# Fitting a minibinder to ClpS

A phenylalanine sits at the start of a short helix on ClpS, offering an aromatic ring in a site that also holds acidic side chains and a pair of histidines. Our target is this ATP-dependent Clp protease adaptor, from the Bacteroidota/Chlorobiota group.

Target sequence: MVKEKTRPSDKGQQLSSENKDLVVHNDDFNTFDFVIKTLIEVCNHEPEQAEQCTLIIHHNGKCVVRTGDYSTLEPMYREILNRGITATIE

Starting minibinder, 91 residues: MRIKSEAAFERIKELVMQARDLSSRLRRASSEEEFEELIELADKLIAEIERKLREEGEEMEPSDIQAGEYYIRRYQELRREVEEKRRRARQ

Predicted complex (target, then binder):
């Protein structure tokens, strides 16, 4: 049986993004609560978002916690590192 | 994260899911019955965590304990939000 592809695709939409991803990586040092509080305080997450991201970090090894240009992400990145949490801007 | 056992992670995941469910239902809630159900649910969830910490806390990993303490506060906050929305609906 042949499955028909019925979804129209917006192939003409190109997202030329200057935006970067701030990615938090899992580690074996920080507690669940500490990571949640950091995401709320530093990345301005609502509690539900921080909680979900923290689960994803643990389960998948990493999670994008913010997107934006480098100047927006850099102070967040620096503070996350200062708190002893591993992060990258990608 | 410092979560050594699968059992601790599964408990933490359940706590997250229950908070998310409570928050979602609060956003939709409009009737007195719905508000009362949410308050009762929040109280039940808090009591379950408090009992586990009291009865099993010495054997729980630190991350499991800290998550429990965090979710007691989180459910208390959600409970207060239910009461606030309930009061606005009564005006």
């Amino acid at each position: 049986m042949v499955k028909e592809k019925t979804r129209p695709s917006d192939k003409g939409q190109q997202l030329s993004s200057e935006n970067k991803d701030l990615v938090v990586h899992n580690d074996d040092f920080n507690t669940f609560d500490f990571v949640i509080k950091t995401l709320i305080e530093v990345c301005n997450h609502e509690p539900e978002q921080a909680e979900q991201c923290t689960l994803i970090i643990h389960h998948n090894g990493k999670c994008v916690v913010r997107t934006g240009d480098y100047s927006t992400l850099e102070p967040m990145y620096r503070e996350i590192l200062n708190r002893g949490i591993t992060a990258t801007i990608e | 994260m410092r979560i050594k056992s699968e059992a601790a992670f599964e408990r933490i995941k359940e706590l997250v899911m229950q908070a998310r469910d409570l928050s979602s239902r609060l956003r939709r809630a409009s009737s007195e019955e719905e508000f009362e159900e949410l308050i009762e649910l929040a109280d039940k969830l808090i009591a379950e965590i408090e009992r586990k910490l009291r009865e099993e806390g010495e054997e729980m990993e630190p991350s499991d304990i800290q998550a429990g303490e965090y979710y007691i506060r989180r459910y208390q906050e959600l409970r207060r939000e239910v009461e606030e929305k309930r009061r606005r609906a009564r005006q």

That phenylalanine is the target's F32. The binder meets the site with its N-terminal loop and helices 1 and 3. Each mutant is built on the best design so far, the incumbent, and compared with it. All structures and outcomes here are computed, and none has been tested at the bench.

1. Does binding get worse or better with I12W and R20T? Neither, by prediction. In helix 1, tryptophan rests on target L55 where isoleucine touched F32, and threonine trades a hydrogen bond to target Q52 for contact with E48. The starting design stays.

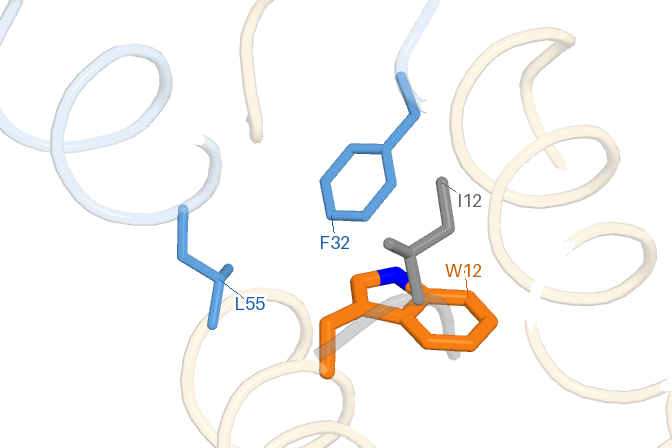
I12W beside target F32 and L55, with the old side chain gray, the new one orange and target residues blue. Dashes in these pictures mark polar contacts in a single prediction; only those that persist from model to model count as bonds in the text.

2. Should we expect S63V to leave binding intact, or alter it? Alter it, with a large predicted gain. The helix 3 serine only grazes target T31 and F32, whereas valine packs against H58. Nearby, binder Q66 gains a hydrogen bond to the backbone of target F32, and binder A67 settles against that residue, though binder R20 shifts from target Q52 to E48. A small nonpolar side chain seems to seat the helix better. This mutant becomes the incumbent.

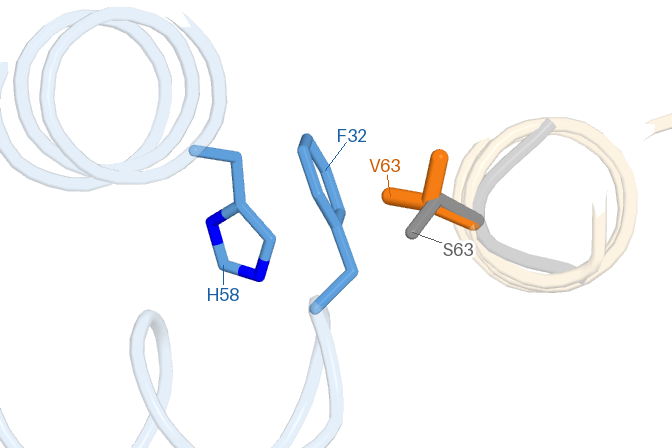
S63V with target F32 and H58, the old binder overlaid on the new pose.

3. Does R20A disrupt association with the target? No, predicted association is about the same. Alanine still touches target E48, suggesting that the long arginine is dispensable. Binder V16 gains contacts while V63 and Q66 lose some, and the incumbent stands.

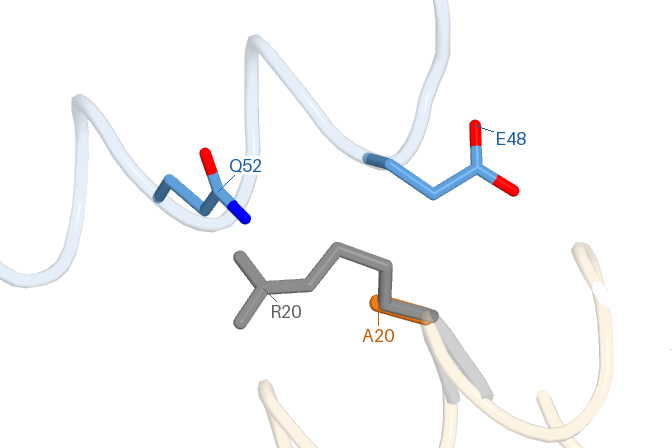
R20A with target E48 and Q52.

4. Is binding worse or better with I12M and D64E? Better, the prediction says. Methionine keeps isoleucine's contacts with target F32 and L55, and binder R2 picks up target G61. Position 64, in helix 3, has no lasting contact either way. The flexible methionine may fit more comfortably, but neither change is tested alone. Both carry forward.

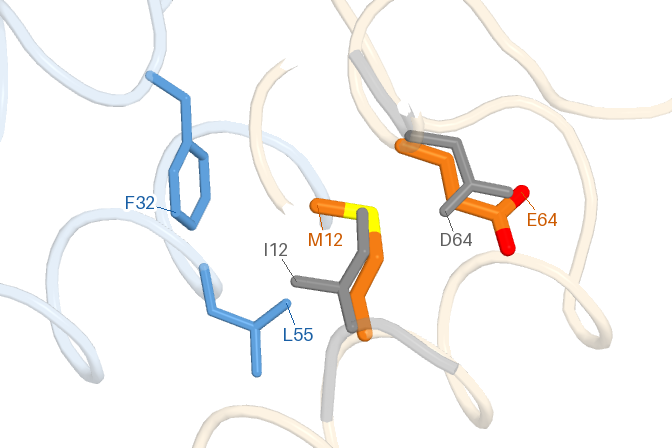
I12M and D64E with target F32 and L55.

5. Do V16A and Y71F leave binding intact, or shift it? They shift predicted binding for the better. In helix 3, phenylalanine still packs against target F32 and E51, without tyrosine's hydrogen bond to E51. In helix 1, alanine largely gives up valine's contacts with target Q52 and L55. Binder R2 gains target N26, while binder K13 loses target L55. These contacts don't readily explain the gain, but both changes join the incumbent.

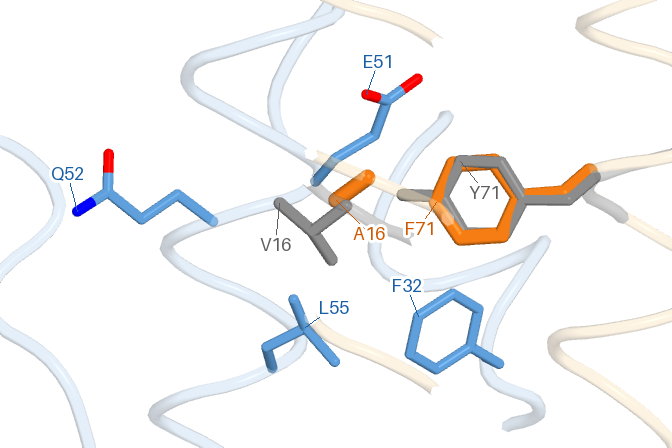
Y71F and V16A with target F32, E51, Q52 and L55.

6. Does S23H disrupt association? No, modelled association hardly moves. Histidine preserves the helix 1 serine's hydrogen bond to target E48 and adds packing there, apparently to little benefit. Serine stays.

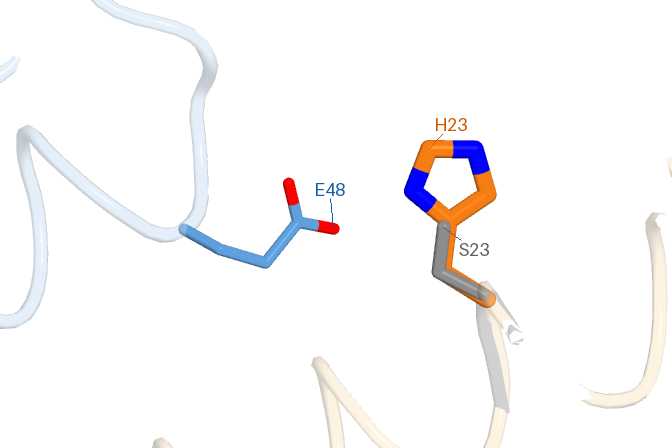
S23H with target E48.

7. Does binding get worse or better with R2L and Y70N? Far worse, by prediction, and the mutant cannot be placed reliably on the target. In the incumbent, R2 contacts target N26, G61 and the H59 backbone, while Y70 spans target F32, D33, I36 and E51, hydrogen-bonding to the last. Losing either side chain could be responsible, and neither change is kept.

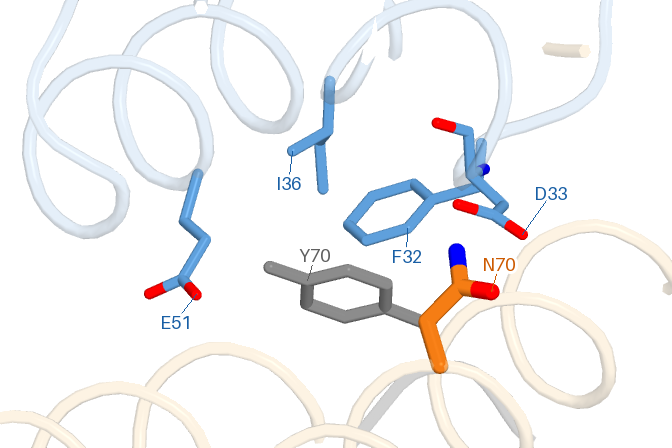
Y70N with target F32, D33, I36 and E51, the mutant overlaid on the incumbent's pose.

8. Should we expect I3V to leave binding intact? Yes, predicted binding is about level. Valine loses packing against target H58 but keeps the backbone hydrogen bond to it, along with contact to H59. The backbone may matter most at this loop position. The incumbent holds.

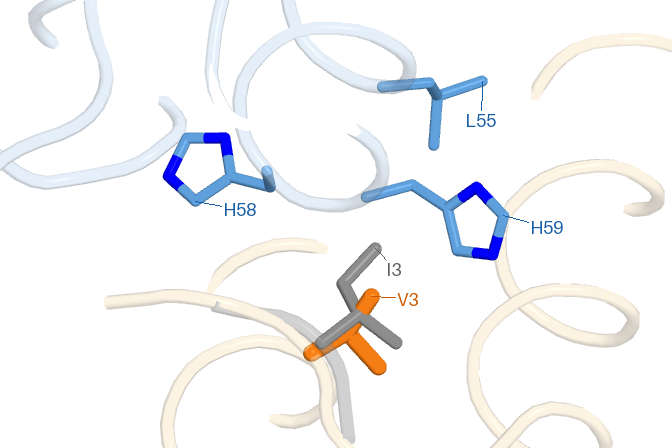
I3V with target L55, H58 and H59.

9. Do Y70N and R73V disrupt association? Yes, severely in the prediction, which yields no dependable complex. Helix 3 gives up both tyrosine's broad ring and arginine's salt bridge to target D33. Suspicion falls on Y70N, shared with mutant 7, though it again has company. The pair is dropped.

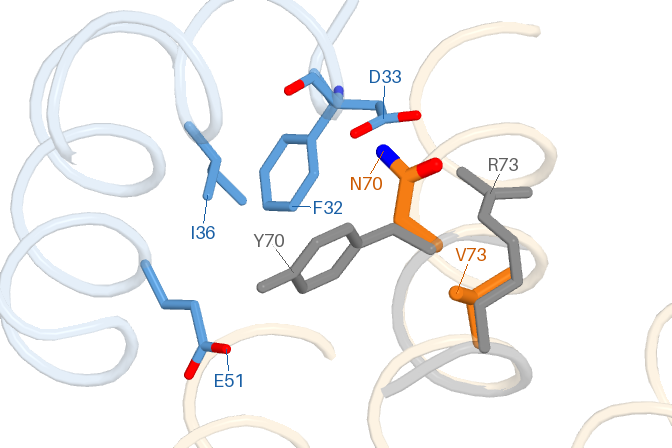
Y70N and R73V with target F32, D33, I36 and E51, the mutant overlaid on the incumbent's pose.

10. Is binding worse or better with M1S and A19Y? Much worse, as computed. Binder M1 makes backbone hydrogen bonds to target N26 and D27, which serine merely brushes. Position 19 hardly reaches the target as either residue. Binder R2 also loses packing, and S23 its bond to target E48. A loosened N-terminus is plausible, but the bulky tyrosine could contribute. Neither is kept.

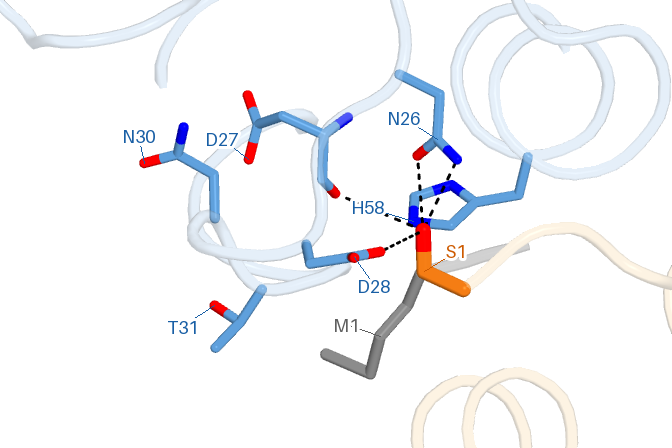
M1S with target N26, D27, D28 and H58.

11. Does R2F leave binding intact, or alter it? It leaves predicted binding essentially intact. Phenylalanine retains contact with target G61 while losing N26 and the hydrogen bond to the H59 backbone, so arginine's charge appears unnecessary. The incumbent stays.

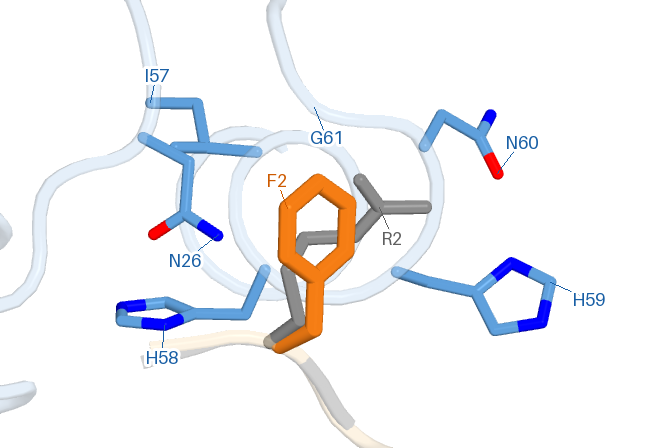
R2F with target N26, H59 and G61.

12. Do F9Y and Q66E disrupt association? No, it is predicted to be much the same. Either ring at position 9, in helix 1, lies against target L55 and H59. Glutamate, shaped like glutamine, keeps the contact with target T31 and the hydrogen bond to the F32 backbone. Neither change is adopted.

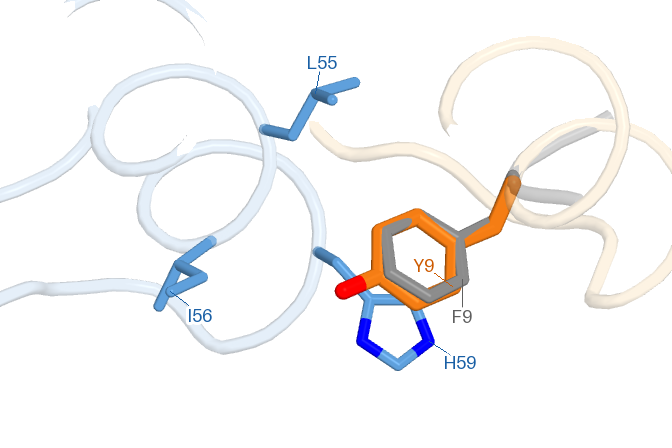
F9Y with target L55, I56 and H59.

13. Does binding get worse or better with F9Y and F71M? Predicted binding gets far worse. Tyrosine again keeps position 9's contacts, but methionine loses phenylalanine's hold on target F32 and E51, and binder R2 and M12 shed contacts too. Since mutant 12 tolerates F9Y, the missing ring at 71 is the likelier cause. The incumbent stands.

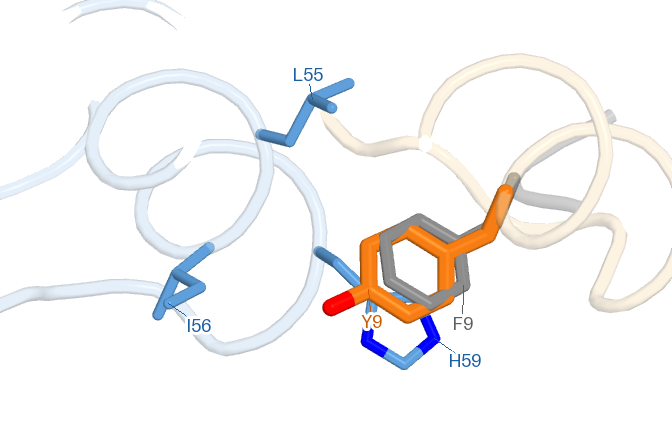
F9Y beside target L55, I56 and H59.

14. Should we expect M1H and V63N to leave binding intact? No, expect a large drop. Histidine engages target D28 in place of N26 and D27, while polar asparagine only skims target H58, where valine packs. Binder R2 and M12 again lose contacts. Either change could be to blame, and both are discarded.

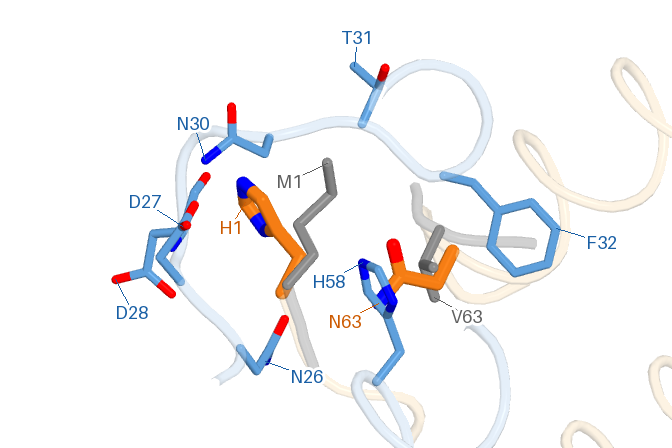
M1H and V63N with target N26, D27, D28 and H58.

15. Do F9L and F71V disrupt association? Yes, modelled association suffers greatly, and no trustworthy arrangement emerges. Smaller aliphatic groups replace one ring that rests on target L55 and H59 and another on F32 and E51. They probably cover too little surface, though their effects can't be separated. Both rings stay.

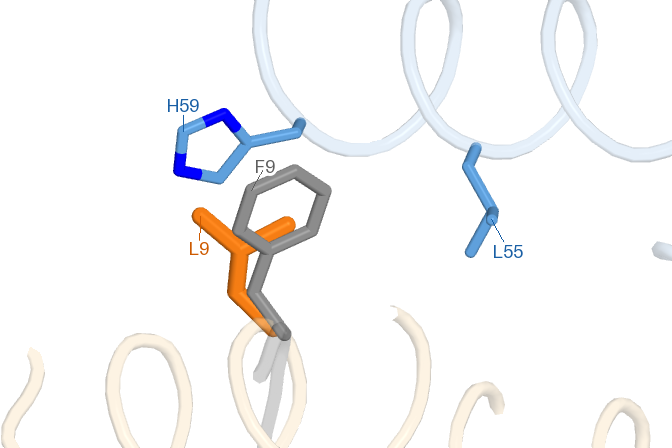
F9L with target L55 and H59, the mutant overlaid on the incumbent's pose.

16. Is binding worse or better with E6R and R73A? Far worse, the prediction says. Helix 1 loses glutamate's hydrogen bond and packing with target H59, and helix 3 loses its salt bridge to target D33. Neither replacement finds a stable partner, and the binder shifts, with its F9 leaving target L55. One or both polar links may hold it in position, and the incumbent keeps them.

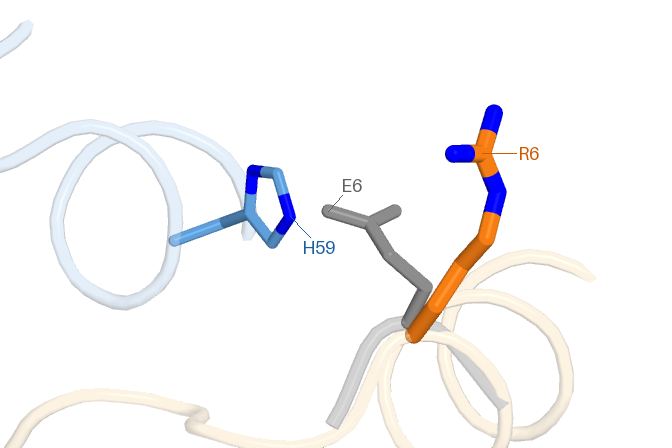
E6R with target H59.

17. Does A67W leave binding intact, or alter it? It alters predicted binding for the worse. Tryptophan reaches target E51 and L55 as well as alanine's partner, F32. However, binder V63, Q66 and Y70 lose their packing on target H58, T31 and F32, respectively. The big ring seems to crowd out its helix 3 neighbours, and alanine stays.

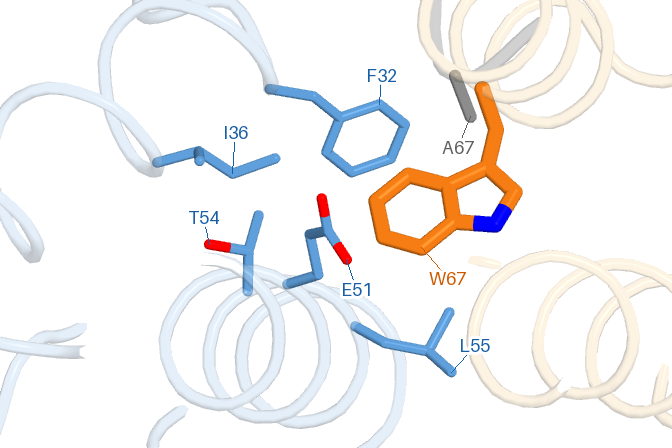
A67W with target F32, E51 and L55.

18. Does Q66L disrupt association? Yes, predicted association falls sharply. Leucine still touches target T31, but its side chain cannot hydrogen-bond to the F32 backbone, and binder R2 and M12 lose contacts as well. Glutamate keeps that bond and is tolerated in mutant 12, which suggests that this position needs a hydrogen-bond acceptor. Glutamine stays.

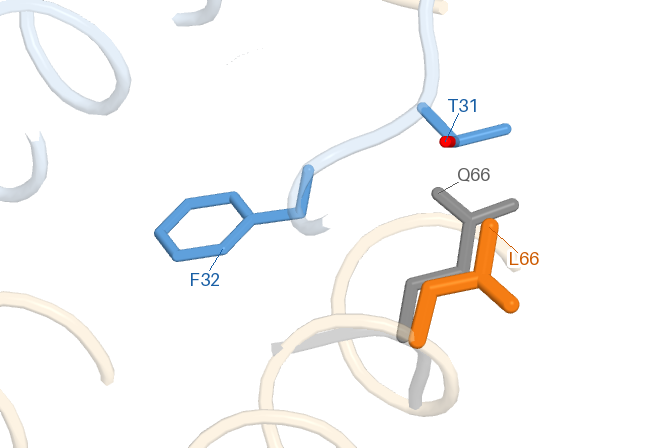
Q66L with target T31 and F32.

The best design overall is mutant 5, which carries I12M, V16A, S63V, D64E and Y71F. It is predicted to bind far better than the start, with a confidently modelled interface.

Final sequence: MRIKSEAAFERMKELAMQARDLSSRLRRASSEEEFEELIELADKLIAEIERKLREEGEEMEPVEIQAGEYFIRRYQELRREVEEKRRRARQ

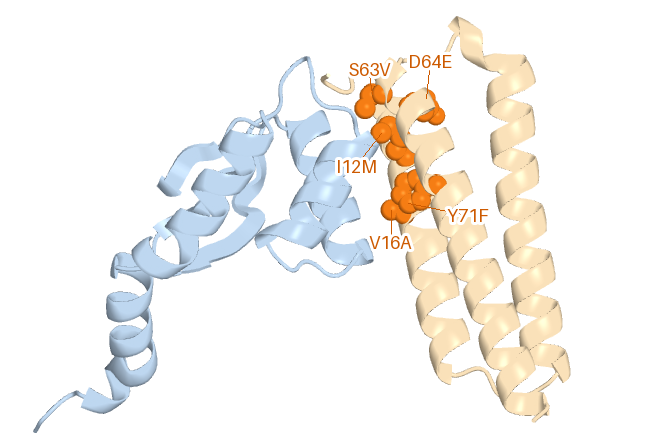
The final complex, with the target pale blue, the binder pale orange and side chains that differ from the start as orange spheres.

So what does ClpS want? The predictions favor nonpolar cover for target F32, supplied by binder M12, a small A67 and the rings of Y70 and F71. They also favor a compact nonpolar residue at binder position 63 against target H58, the clearest single gain, and accept either phenylalanine or tyrosine at 9 against target L55 and H59.

Around that core, they favor well-placed polar links, most clearly an acceptor at binder position 66 for the target's F32 backbone. The binder's M1 and I3 pair backbones with target D27 and H58, its E6 bonds to target H59, and its R73 bridges to target D33. Binder R74 bridges to target E48 and E51, though it is never varied.

Binder positions 2, 3, 20 and 23 each tolerate the single change tried there. The predictions argue against bulk at 67 and a nonpolar side chain at 66. With less certainty, because those changes come in pairs, they also argue against removing the rings at 70 and 71, replacing M1, or giving up the polar links at 6 and 73.